Target, an HTH bat-type domain-containing protein from Mycobacteriales: MGRFVFQEIGPWVVEMQWHEGNFQGGPATVFIRPIEEESPPAGGISSTVLREIDFRGASAKLHEDVGKNPVGFMEQMKQRWRDRTEPMKKLRAELANGITAEYLALLSKEYVYRVSDGQSKPVEKIAEELGKSTQTVRGHLWQARKRNLLTGSIGRKGGELTIEALTVLQRMEPPDPRRVDR

Starting nanobody (VHH): EVQLLESGGGEVQPGGSLRLSCAASGFTFSDYSMSWYRQAPGKQREWVSTISDSGTTYYAESVKGRFTISRDNAKNTLYLQMSSLRAEDTAVYYCAKSDVPTVSNPGRFKVYWGQGTLVTVKP

The site combines target strands (Phe6, Glu8, Ile9, Val13), loops (Gly10, Pro11, Glu36, Ser39) and helices (Glu52, Asp65, Phe73). The nanobody's CDR3 covers target Phe6 and Glu8, CDR2 sits against target Gly10, and the framework meets the loops. Numbering is sequential along each chain, and all substitutions are in the nanobody. Structures and binding outcomes here are computed predictions, not measurements.

Tyr58 to Trp in CDR2, together with Thr102 to Ser in CDR3, is favored by the calculation and becomes the current lead. Like the tyrosine, Trp58 lies against target Ile9 and Gly10 and hydrogen bonds to target Glu52. Thr102 has no stable contact, whereas Ser102 pairs its backbone with that of target Phe6 and rests against target Lys61. Dropping the branched side chain may let the loop approach the strand, but neither substitution is tested alone.

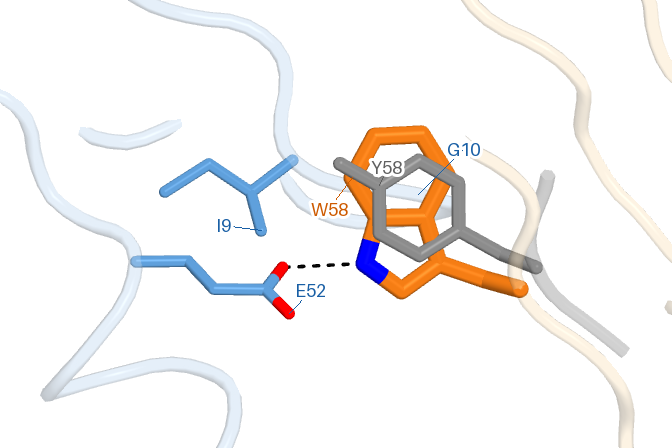
Tyr58 to Trp, with the old side chain in gray, the new one in orange, and target Ile9, Gly10 and Glu52 in blue. Here and below, any dashes link polar atoms that lie close in one sampled model; a bond that most other predictions lack is treated as absent in the text.

Ser98 to Arg in CDR3 is strongly disfavored. Serine hydrogen bonds to target Glu8, while the arginine variant has no reliable pose. Its charge complements glutamate, but it is probably too long for the space.

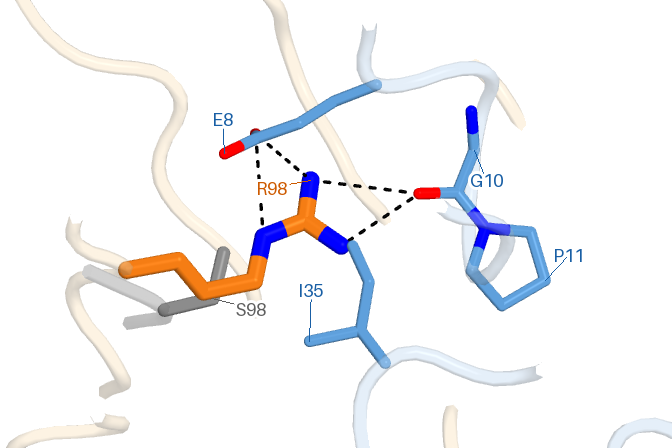
Ser98 to Arg, with target Glu8, Gly10, Pro11 and Ile35.

The calculation disfavors Ser102 to Met. The backbone hydrogen bond to target Phe6 survives, but contact with target Lys61 goes and the nanobody shifts, suggesting that a long side chain fits poorly between strand and helix.

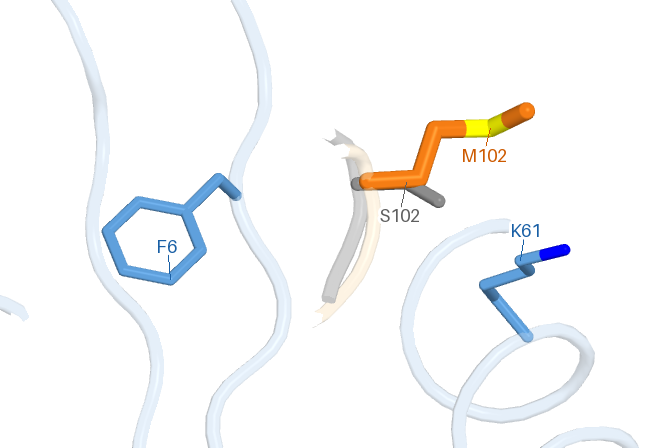
Ser102 to Met, with target Phe6 and Lys61.

Pro106 to Ser in CDR3 is disfavored. Proline rests on target Phe4, whereas serine only grazes target Phe6. Nearby, nanobody Val100 trades target Ile35 for Phe6, and nanobody Phe109 picks up that isoleucine. A rigid, nonpolar ring probably suits the aromatic surface better than a hydroxyl does.

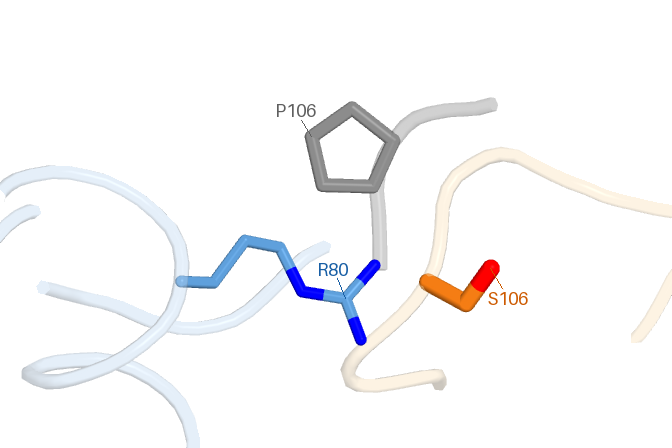
Pro106 to Ser near target Arg80, with the old binder overlaid on the new pose.

Ser98 to Gln is disfavored relative to the current lead. Glutamine keeps the hydrogen bond to target Glu8, adds one to the backbone of target Gly10 and reaches target Ile35. However, the nanobody moves, separating its Ser102 from target Phe6 and its Pro106 from target Phe4. The local gains seem to come at the expense of the rest of CDR3.

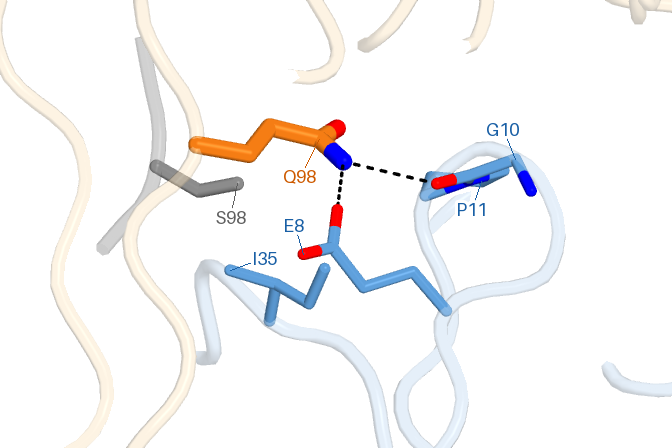
Ser98 to Gln near target Glu8, Gly10, Pro11 and Ile35, with the old binder overlaid on the new pose.

Ser104 to Gly with Gly107 to Pro, both in CDR3, is about neutral, so the current lead stands. Position 104 exchanges contact with target Phe6 for a backbone hydrogen bond to target Phe4. Pro107 retains the glycine's backbone hydrogen bond to target Arg33 and adds contact with target Phe6. The pair alone cannot show whether the two effects are small or opposed.

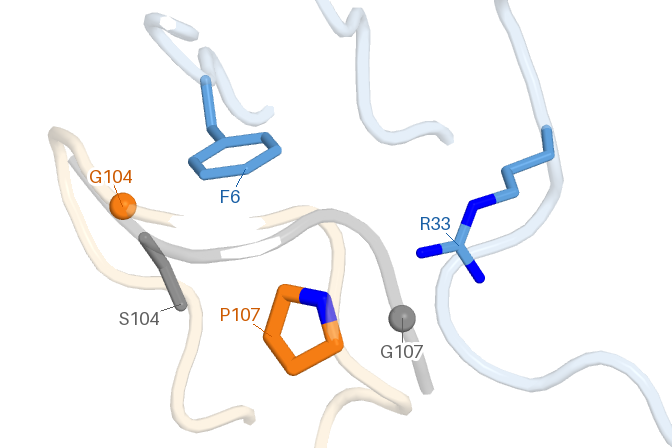
Ser104 to Gly and Gly107 to Pro, with target Phe6 and Arg33.

Ser102 to Asp is disfavored. The pose changes, and both the backbone bond to target Phe6 and the contact with target Lys61 disappear. Aspartate might be expected to pair with that lysine, but it finds no lasting partner.

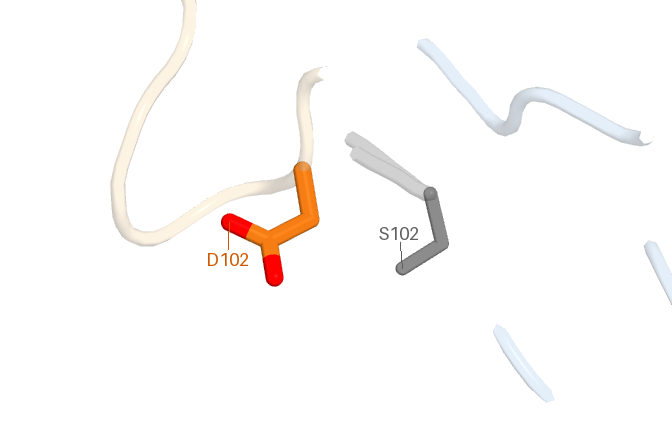
Ser102 to Asp, with the old binder overlaid on the new pose and no target residue close enough to draw.

Val100 to Ser plus Pro101 to Gly, in CDR3, is disfavored by the calculation. Valine sits against target Glu8 and Ile35, while serine merely brushes target Phe6. Position 101 makes only glancing contacts either way. The nanobody resettles, gaining contacts around target Glu8 and Gly10 but losing those of its Tyr37 and the Trp58 hydrogen bond to target Glu52. Lost nonpolar packing, a looser loop or both could be responsible.

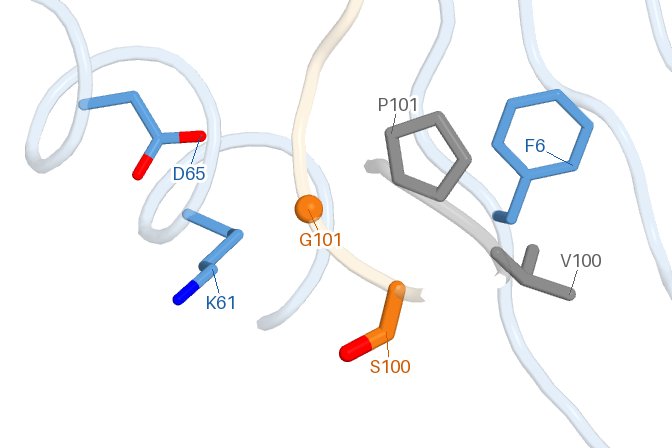
Val100 to Ser and Pro101 to Gly near target Phe6, Lys61 and Asp65, with the old binder overlaid on the new pose.

Ser33 to Val in CDR1 is heavily disfavored. Serine only skims target Glu8, yet the valine variant cannot be placed with confidence. A branched, nonpolar group may crowd the carboxylate.

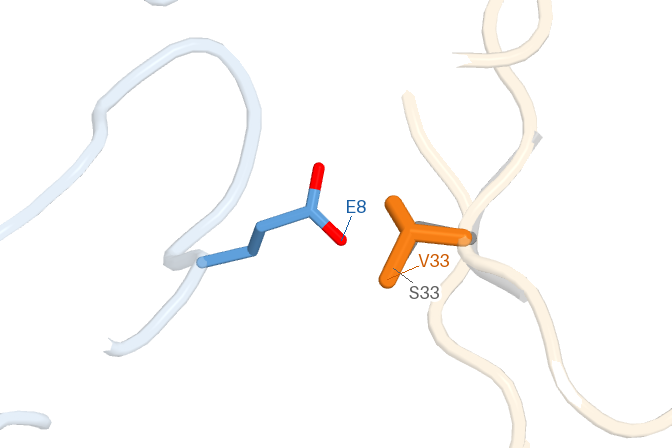
Ser33 to Val near target Glu8, with the variant overlaid on the earlier pose.

The calculation disfavors Ser104 to Leu. Serine contacts target Phe6, but leucine reaches target Arg80 in a displaced pose. Nanobody Val103 gains target Phe73, while nanobody Ser102 and Phe109 both lose target Phe6. Bulk here appears to draw CDR3 away from the strand.

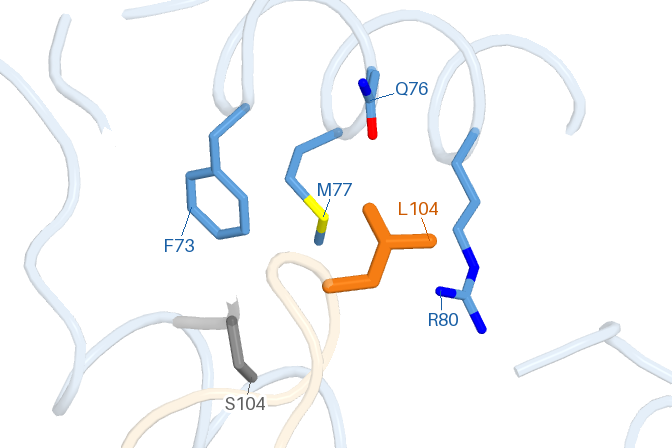
Ser104 to Leu near target Phe73, Gln76, Met77 and Arg80, with the old binder overlaid on the new pose.

Thr50 to Arg in CDR2 is disfavored by a wide margin. Threonine lies against target Gly10, and arginine yields no dependable pose. Packing against glycine means a close approach to the backbone, which likely leaves no room for a long, charged side chain.

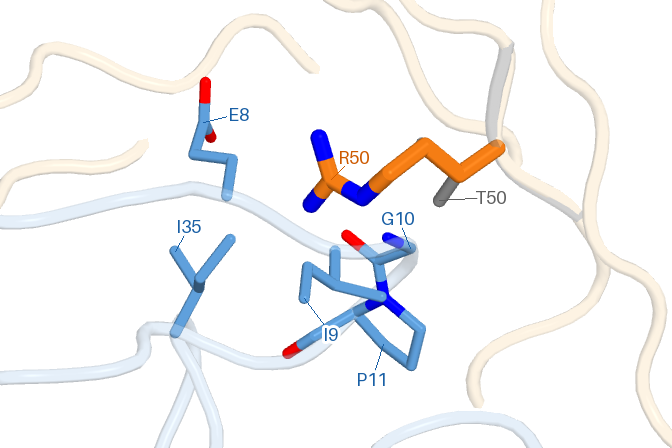
Thr50 to Arg near target Glu8, Ile9, Gly10, Pro11 and Ile35, with the variant overlaid on the earlier pose.

Asn105 to Pro in CDR3 is favored and is carried into the current lead. Both residues rest on target Phe73, so the contacts alone do not explain the gain. Proline may steady the loop while offering the aromatic ring a less polar partner.

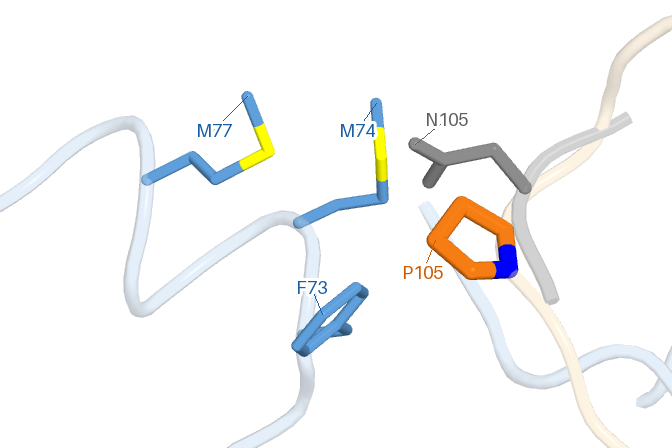
Asn105 to Pro, with target Phe73, Met74 and Met77.

Pro101 to Asn is strongly disfavored. Either residue makes only faint contact with target Phe6, but the nanobody shifts with asparagine. The proline probably matters more for the shape of CDR3 than for direct packing.

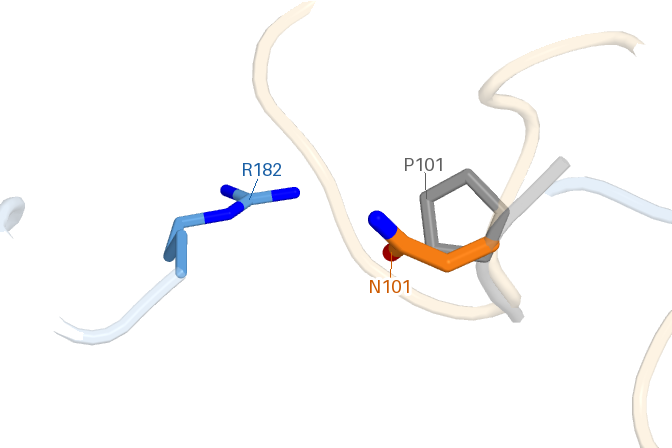
Pro101 to Asn, with target Arg182.

Ser33 to Tyr in CDR1, combined with Arg108 to Gln in CDR3, is heavily disfavored. In the current lead, Ser33 skims target Glu8 and Arg108 forms a salt bridge with target Glu37. The variant gives no trustworthy pose. Crowding at position 33 would agree with the valine result, although the lost charge may also contribute.

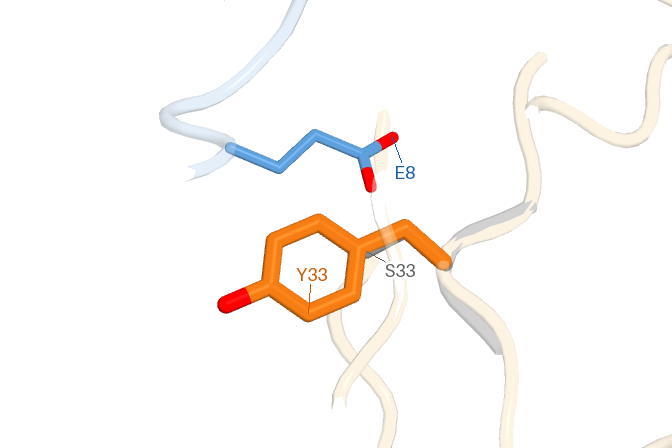
Ser33 to Tyr near target Glu8, with the variant overlaid on the earlier pose.

Ser104 to Gly, on its own, is favored by the calculation and joins the current lead. Contact with target Phe6 again gives way to backbone pairing with target Phe4, plausibly because glycine allows conformations that are difficult for other residues. Nanobody Pro101 now settles onto target Phe6, while nanobody Arg108 loses its salt bridge. Pro107 may have masked this benefit earlier, but that variant also lacks Pro105.

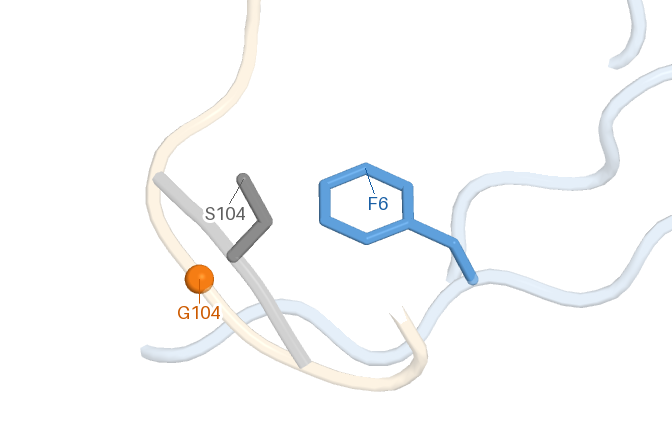
Ser104 to Gly, with target Phe6.

Val100 to Asn is disfavored. Asparagine stays against target Glu8 and adds a hydrogen bond to it, but gives up target Ile35. Nanobody Pro101 loses its packing with target Phe6, although the Arg108 salt bridge to target Glu37 returns. Nonpolar fit seems to be worth more here than the added polar interactions.

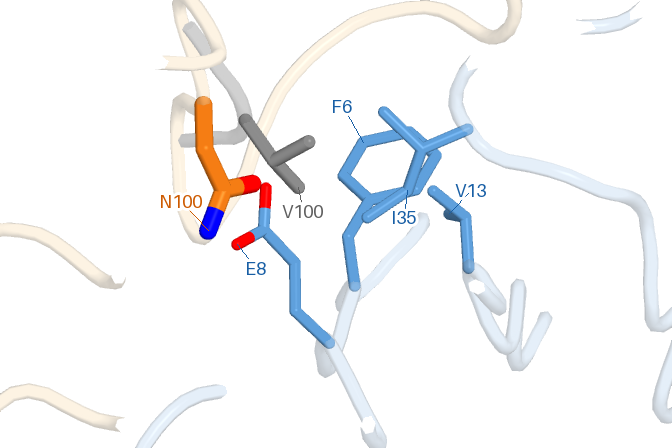
Val100 to Asn, with target Phe6, Glu8, Val13 and Ile35.

Asp53 to Ser in CDR2 leaves the prediction essentially unchanged and is not carried forward. Neither residue makes a persistent contact with the target.

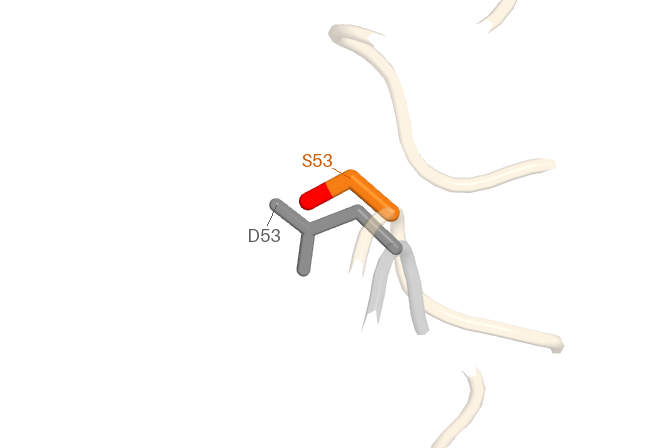
Asp53 to Ser, with no target residue close enough to draw.

The best design overall carries Tyr58 to Trp, Thr102 to Ser, Ser104 to Gly and Asn105 to Pro. The calculation strongly favors it over the start and models its interface with confidence.

Final sequence: EVQLLESGGGEVQPGGSLRLSCAASGFTFSDYSMSWYRQAPGKQREWVSTISDSGTTWYAESVKGRFTISRDNAKNTLYLQMSSLRAEDTAVYYCAKSDVPSVGPPGRFKVYWGQGTLVTVKP

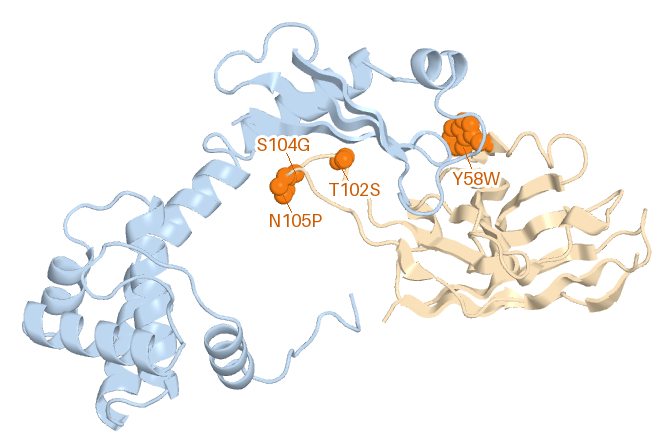
The final complex, with the target in pale blue, the nanobody in pale orange and the side chains that differ from the start as orange spheres.

Against this target, the predictions favor a CDR3 that pairs its backbone with the strand at target Phe4 and Phe6, using small residues: serine at 102 and glycine at 104. Prolines at 101, 105 and 106 meet target Phe6, Phe73 and Phe4, respectively, and probably hold the loop's shape. Around target Glu8, the preferred nanobody residues are compact: Ser33 at the margin, Ser98 as hydrogen bond partner and nonpolar Val100, which also reaches target Ile35.

In CDR2, short Thr50 fits against target Gly10, and position 58 supplies an aromatic ring that can hydrogen bond to target Glu52. Framework Tyr37, Arg45, Trp47 and Trp113, along with CDR3 Val103 and Phe109, also line the interface but are not varied. The calculation disfavors larger side chains at 33, 50, 98, 102 and 104, a polar residue at 100, and the tested replacements of Pro101 and Pro106. Extra contacts bring no predicted benefit when they pull CDR3 off the target strand.